# Design review: a nanobody against a bacterial DUF5615 protein

The starting design was a 125-residue nanobody, set against a helix and a strand near the C-terminal end of a bacterial DUF5615 domain-containing protein. Every structure and binding effect described here was computed, not measured.

Target sequence: MRVLFDQGTPAPLRHALIGHSVETAFELGWGTLQNGALIAAAEAEGFEVFVTTDKNLKYQQNLAGRRLAVVVLSTTSWPRIRAVTAKVLEAVESAHPGSFIEVSVE

Starting nanobody: QVQLVESGGGSVQAGGSLRLSCAASGYTDKKIHIGWFRQAPGKEREGVAALNVGLGIKYYADSVKGRFTVSLDNAKNTVYLQMNSLKPEDTALYYCAAGIPSGRGYFVVSKYPYWGQGTQVTVSA

A model of the two together, with the target as the first chain:
């Protein structure tokens, strides 16, 4: 699947998403886009999954009915995320259009 | 044998909160999912929230994200559904279910062979 990371998602996580095409907002020149604009750009470019550390995204009503799947990580800490990369991969692989999935990272 | 017992249902005014419990036992597969489903009168049973128990991955329907939270108490083998900011349209019979849905099937009813008896939630305007 084509996967987009927002700026809060640690870039090294991409190496655990074997079999998926990962791009970051920074790499695409989208580093200044707000959540709504970032999500709209991702959908327009054909991204399938959006990985974010923004736990407040669930309150944004402009996500209702969108086809872009969302995977939310509960922390920005790479050391903590690194310990559970298999969980992140499983969440990405469970995603379908409109999915909202939360990965609890201790 | 997998056994599921729901509790915590009741009546509450709109804007209120309830916490449902699903005491789950008899499962041995680390891939087990506990799903919360609901059925309103005249409607089909729909997935609300689900938990991949072994991996701690939580799934939410659009209609409840930001309002409902699923969680696990390992010590009690109990999955909770915390329901906040309740609306009259949340009125339904709520079931917990257990199964091993593959990948994208986490809200597919036929992927859950074990079901509780259900607990009624009624939200008045």
């Amino acid at each position: 699947m084509r996967v987009l990371f927002d700026q809060g998602t640690p870039a090294p996580l991409r190496h655990a998403l074997i079999g998926h095409s990962v791009e970051t907002a920074f790499e695409l020149g989208w580093g200044t886009l707000q959540n709504g604009a970032l999500i709209a750009a991702a959908e327009a470019e054909g991204f399938e999954v959006f990985v974010t550390t923004d736990k407040n995204l669930k309150y944004q009503q402009n996500l209702a009915g969108r086809r872009l799947a969302v995977v939310v990580l509960s922390t920005t800490s790479w050391p903590r995320i690194r310990a559970v990369t298999a969980k992140v991969l499983e969440a990405v692989e469970s995603a379908h259009p409109g999915s909202f999935i939360e990965v609890s990272v201790e | 044998q997998v056994q599921l017992v729901e509790s915590g249902g009741g009546s509450v005014q709109a804007g209120g909160s309830l916490r449902l419990s699903c005491a789950a036992s008899g499962y041995t597969d680390k891939k087990i999912h506990i799903g919360w489903f609901r059925q309103a009168p005249g409607k089909e049973r729909e997935g609300v929230a689900a938990l991949n128990v072994g991996l701690g991955i939580k799934y939410y329907a659009d209609s409840v994200k930001g309002r409902f939270t699923v969680s696990l108490d390992n010590a009690k083998n109990t999955v909770y559904l915390q329901m906040n900011s309740l609306k009259p349209e949340d009125t339904a019979l709520y079931y917990c279910a257990a199964g091993i849905p593959s990948g994208r099937g986490y809200f597919v009813v036929s992927k859950y062979p074990y079901w509780g008896q259900g607990t009624q939630v009624t939200v008045s305007a």

Residues are numbered sequentially along each chain, not by an antibody scheme. The binder's CDR2 and neighbouring framework ran along the target strand, with backbone hydrogen bonds from binder Lys58 to target Glu102 and from binder Tyr60 to target Phe100. Binder Leu55 and Ile57 rested on the helix around target Glu90, while CDR3 covered target Ser94 to His96. Each step altered the incumbent, the best design so far.

## 1. Tyr106Arg

With Tyr106Arg in CDR3, the design ranked far worse and had no reliable pose. The tyrosine had packed against target Ser94 and His96 and hydrogen-bonded to His96 and Ser99. A flexible, charged arginine probably could not replace that combination of flat ring and hydroxyl.

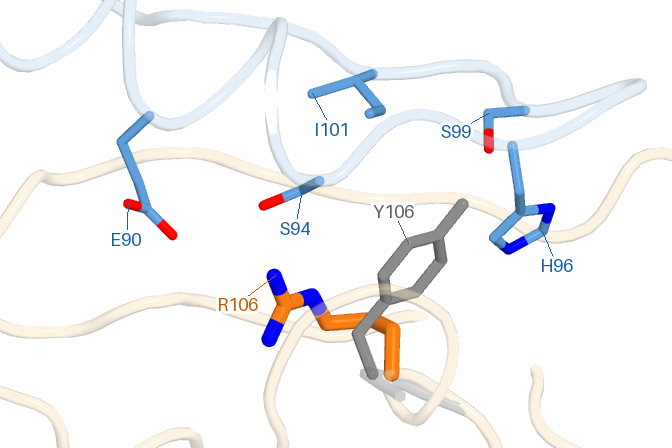
Tyr106Arg overlaid on the starting pose, with the old side chain gray, the new one orange, and target residues including Ser94, His96 and Ser99 blue. Only one of the repeated predictions is pictured each time, with dashes for its possible hydrogen bonds; a bond that most other predictions lack is treated as absent in the text.

## 2. Lys31Arg

Lys31Arg left the ranking essentially unchanged. Neither side chain at this CDR1 position made a lasting contact with the target, and the starting design remained the incumbent.

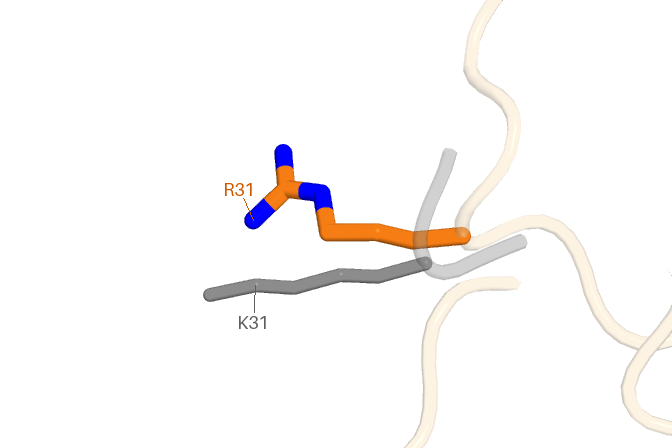
Lys31Arg, with no target residue near enough to draw.

## 3. Gly56Glu/Gly105Tyr

Gly56Glu/Gly105Tyr produced a far better predicted binder, which became the incumbent. In CDR2, Gly56 had only grazed the target strand, whereas Glu56 packed against target Ser104 and made a backbone hydrogen bond to it, despite the like charge of target Glu106 nearby. Binder Asp62 also exchanged its hydrogen bond to the target Gly65 backbone for a salt bridge with target Arg66.

CDR3 position 105 had no stable contact before or after. Longer strand pairing is therefore a plausible explanation, although neither substitution was tried alone.

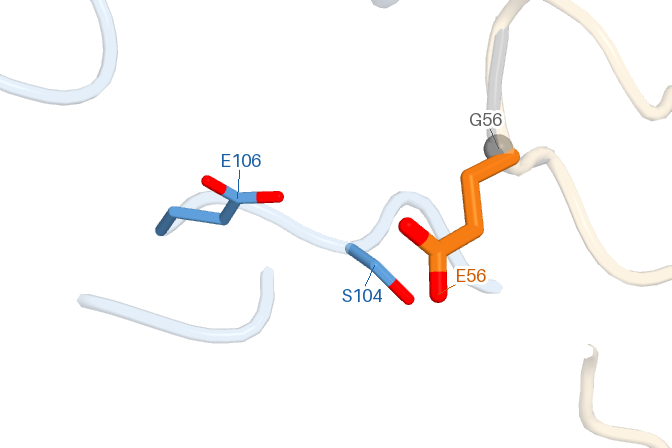
Gly56Glu beside target Ser104 and Glu106.

## 4. Asn52Ser/Leu55Arg

The CDR2 pair Asn52Ser/Leu55Arg was far inferior by the score. Ser52 lost the asparagine's marginal contact with target Glu90. Leu55 had packed on target Lys87 and Glu90; Arg55 gave up the Lys87 packing but gained a backbone hydrogen bond there and a salt bridge to Glu90.

Elsewhere, binder Ile57 lost its packing on target Ala91, and binder Asp62 shifted from target Arg66 to Ala64 and Gly65. The new polar bonds may not have repaid the looser fit against the helix.

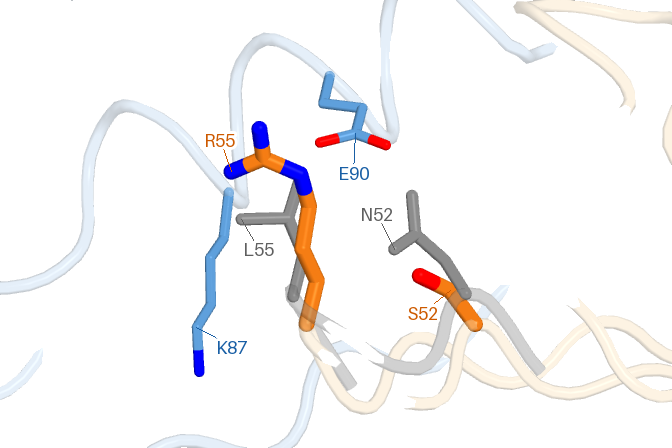
Asn52Ser/Leu55Arg with target Lys87 and Glu90.

## 5. Tyr59Asn

Tyr59Asn ranked far worse, leaving the binder without a convincing placement. This CDR2 tyrosine had lain against target Ile101, and a small polar amide is presumably a poor cover for that hydrophobic side chain.

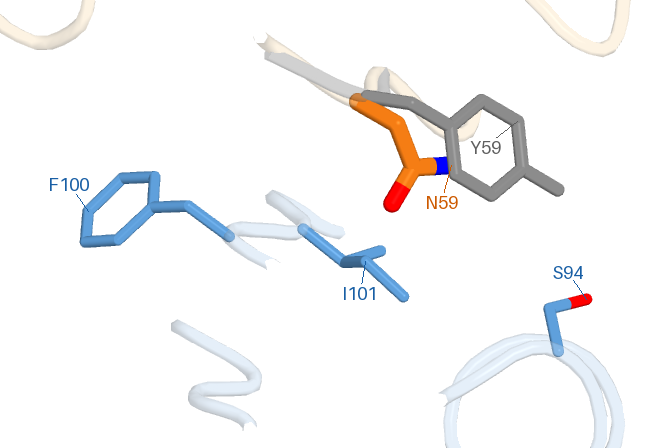
Tyr59Asn overlaid on the incumbent's pose, near target Ser94, Phe100 and Ile101.

## 6. Ile57Val/Tyr59Val

Ile57Val/Tyr59Val gave a much poorer predicted binder with no dependable pose. Ile57 had packed on target Glu90 and Ala91, and Tyr59 on target Ile101. Valine is hydrophobic and suits strands, so lost reach at one or both positions seems the likelier problem.

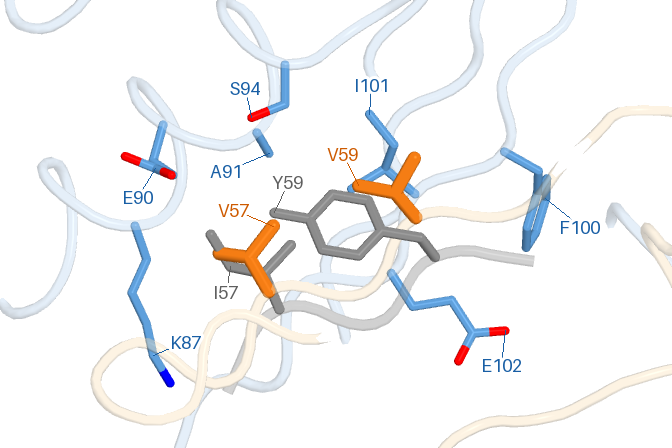
Ile57Val/Tyr59Val among target Glu90, Ala91 and Ile101.

## 7. Lys58Met

Lys58Met was superior by the score and was carried forward. The methionine kept the backbone hydrogen bond to target Glu102 and added packing against that residue. Binder Glu56 gained a salt bridge to target Lys87 while losing its packing on Ser104, and binder Asp62 lost its bridge to target Arg66.

Lysine might seem the natural partner for a glutamate, but it had formed no salt bridge here. A neutral chain lying along the glutamate's aliphatic stem apparently served better.

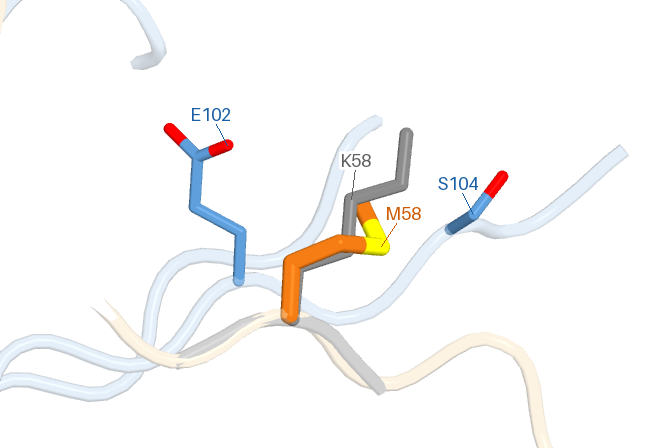
Lys58Met beside target Glu102 and Ser104.

## 8. Ile57Gly/Arg104Met

Combining Ile57Gly/Arg104Met made the design rank much worse, and its placement became uncertain. Glycine removed the side chain that had met target Glu90 and Ala91. In CDR3, Arg104 had packed on target Ser94 and His96 and hydrogen-bonded to the Ala95 backbone, which a methionine side chain cannot do. Either loss could have been responsible.

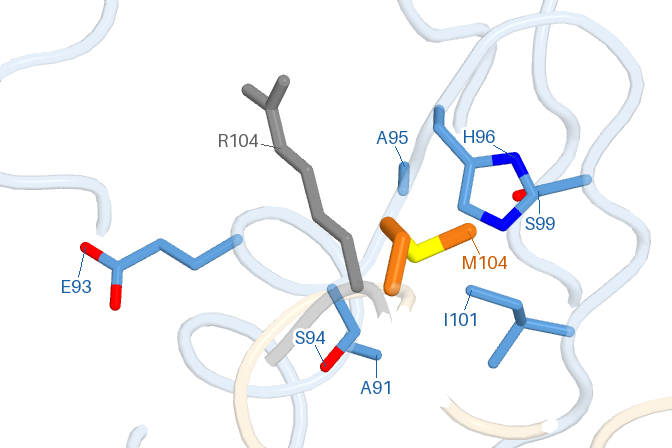
Arg104Met overlaid on the incumbent's pose, by target Ser94, Ala95 and His96.

## 9. Ile57Arg

On its own, Ile57Arg was far inferior by the score and yielded no trustworthy pose. Although target Glu90 offered an opposite charge, the spot beside target Ala91 probably favored compact, nonpolar packing over a long charged chain.

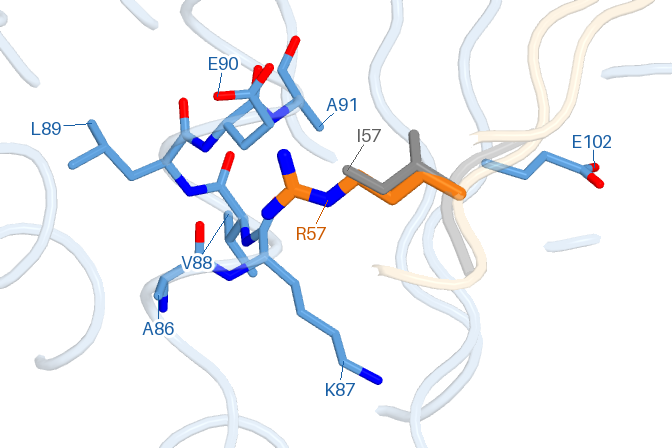
Ile57Arg overlaid on the incumbent's pose, near target Lys87, Glu90 and Ala91.

## 10. Ile57Phe

A far poorer predicted binder also came from Ile57Phe, again without a settled pose. Hydrophobicity alone was not enough: a rigid ring may not fit where the branched isoleucine had met target Glu90 and Ala91.

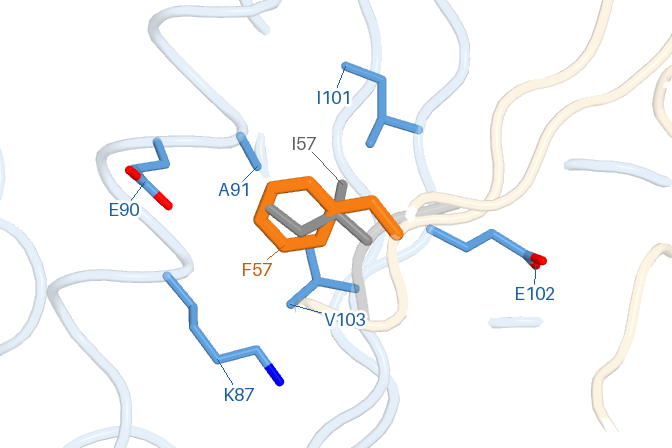
Ile57Phe among target Glu90, Ala91, Ile101 and Val103.

## 11. Gly103Lys/Tyr105Glu

The CDR3 pair Gly103Lys/Tyr105Glu ranked better and became the incumbent. Gly103 had offered only a backbone hydrogen bond to target Ser94. Lys103 kept it, packed against target Glu90, Glu93 and Ser94, and formed salt bridges with both glutamates. Binder Leu55 also gained a backbone hydrogen bond to target Lys87.

Position 105 still had no lasting contact. The lysine's match to the acidic helix face is the likelier cause, though it was not isolated.

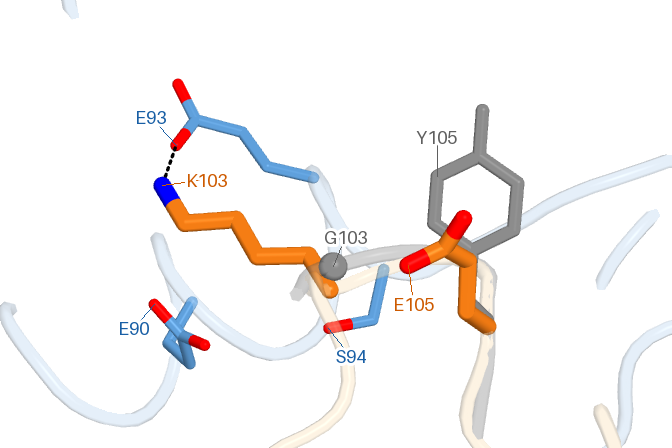
Gly103Lys/Tyr105Glu with target Glu90, Glu93 and Ser94.

## 12. Glu56Ile/Ile57Ser

With Glu56Ile/Ile57Ser, the design was greatly inferior by the score and could not be placed reliably. Isoleucine cannot make the salt bridge that Glu56 had formed with target Lys87, and serine offers little surface to target Glu90 and Ala91. The two effects could not be separated.

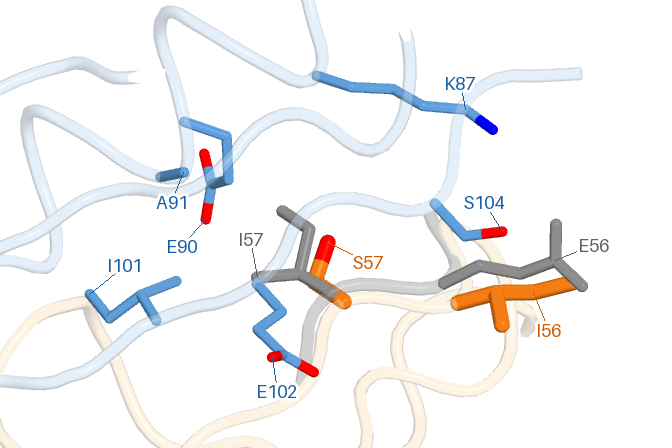
Glu56Ile/Ile57Ser overlaid on the incumbent's pose, near target Lys87, Glu90, Ala91 and Ser104.

## 13. Arg104Asn/Tyr106Trp

Arg104Asn/Tyr106Trp ranked far worse, with no clear binding mode. Both original residues had packed on target Ser94 and His96. Asparagine may be too short to reach the target Ala95 backbone as arginine did, while the bulkier tryptophan lacks the hydroxyl suited to target His96 and Ser99.

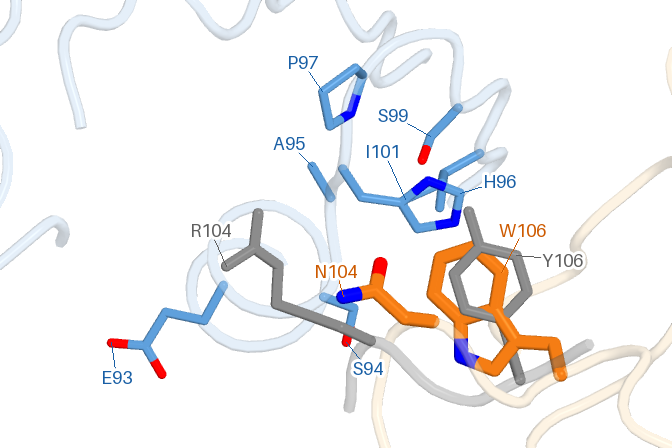
Arg104Asn/Tyr106Trp around target Ser94, Ala95, His96 and Ser99.

## 14. Ile57His/Met58Asn

The Ile57His/Met58Asn variant was a much poorer predicted binder whose pose was unresolved. It put polar groups where nonpolar side chains had packed on target Glu90, Ala91 and Glu102, plausibly weakening CDR2's fit to both helix and strand.

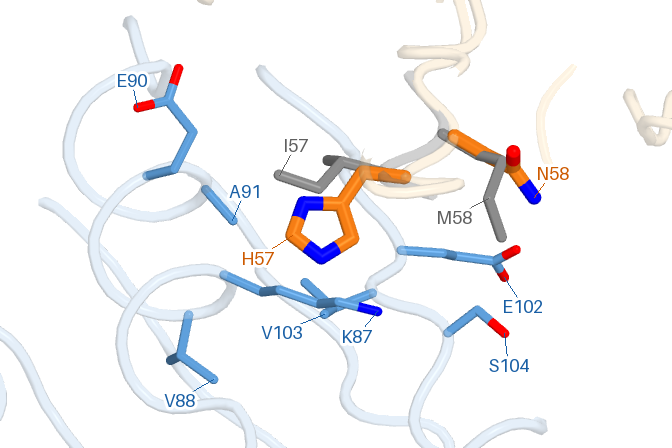
Ile57His/Met58Asn overlaid on the incumbent's pose, near target Glu90, Ala91 and Glu102.

## 15. Glu56Arg/Lys103Gly

Glu56Arg/Lys103Gly ranked worse, though it kept a defined pose. The backbone hydrogen bonds to target Ser104 and Ser94 survived, but the salt bridges to target Lys87, Glu90 and Glu93 disappeared, along with Lys103's packing and binder Leu55's hydrogen bond.

New packing by binder Met58 on target Ser104 and binder Arg104 on target Ala95 evidently did not compensate. The charge pairs thus appeared to strengthen a pose that could exist without them.

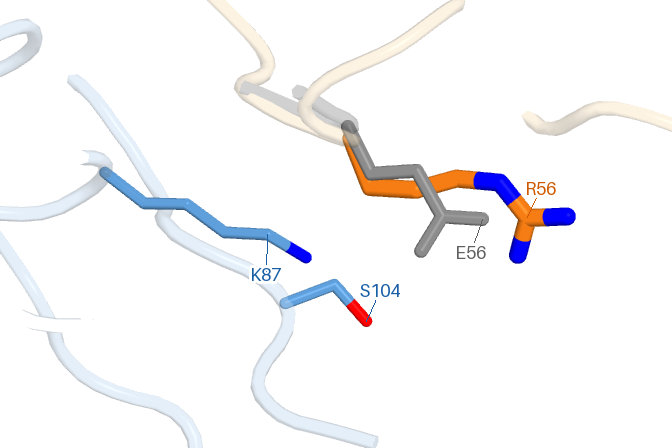
Glu56Arg with target Lys87 and Ser104.

## 16. Ile57Lys

By the score, Ile57Lys was far inferior, and no credible pose emerged. As with arginine, a positive charge near target Glu90 apparently could not replace isoleucine's close fit against Glu90 and Ala91.

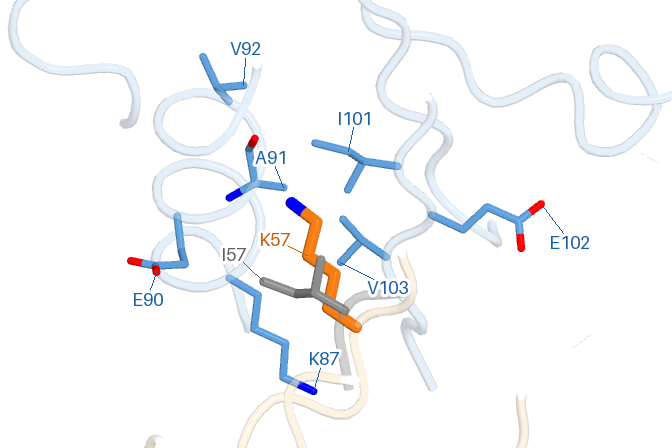
Ile57Lys overlaid on the incumbent's pose, near target Lys87, Glu90 and Ala91.

## The best design and what the target favored

The design from step 11 was the best overall. It carried Gly56Glu/Lys58Met/Gly103Lys/Gly105Glu relative to the start, ranked far better, and had a confidently predicted interface.

Final nanobody: QVQLVESGGGSVQAGGSLRLSCAASGYTDKKIHIGWFRQAPGKEREGVAALNVGLEIMYYADSVKGRFTVSLDNAKNTVYLQMNSLKPEDTALYYCAAGIPSKREYFVVSKYPYWGQGTQVTVSA

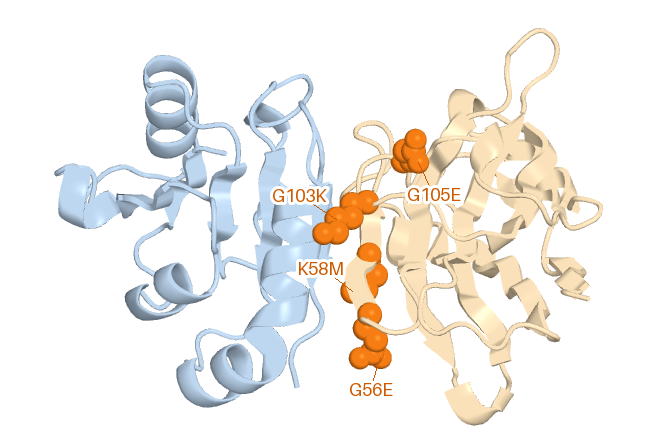
The final complex, with the target pale blue, the binder pale orange, and side chains that differ from the start as orange spheres.

The predictions favored backbone pairing of binder positions 56, 58 and 60 with target Ser104, Glu102 and Phe100, supported by packing from Leu55, Ile57, Met58, Tyr59 and Tyr60. Position 57 appeared to need isoleucine's compact hydrophobic shape, and position 59 a large ring against target Ile101. In CDR3, Arg104 and Tyr106 supplied packing and hydrogen bonds around target Ser94 to Ser99, and every variant replacing either ranked far worse.

Charge seemed most useful where it replaced glycine and left existing packing intact: binder Glu56 opposite target Lys87, and binder Lys103 opposite target Glu90 and Glu93. Binder positions 31 and 105 made no lasting contact. The predictions argued against shrinking Tyr59, putting a ring or positive charge at binder position 57, or trading established helix packing for a salt bridge.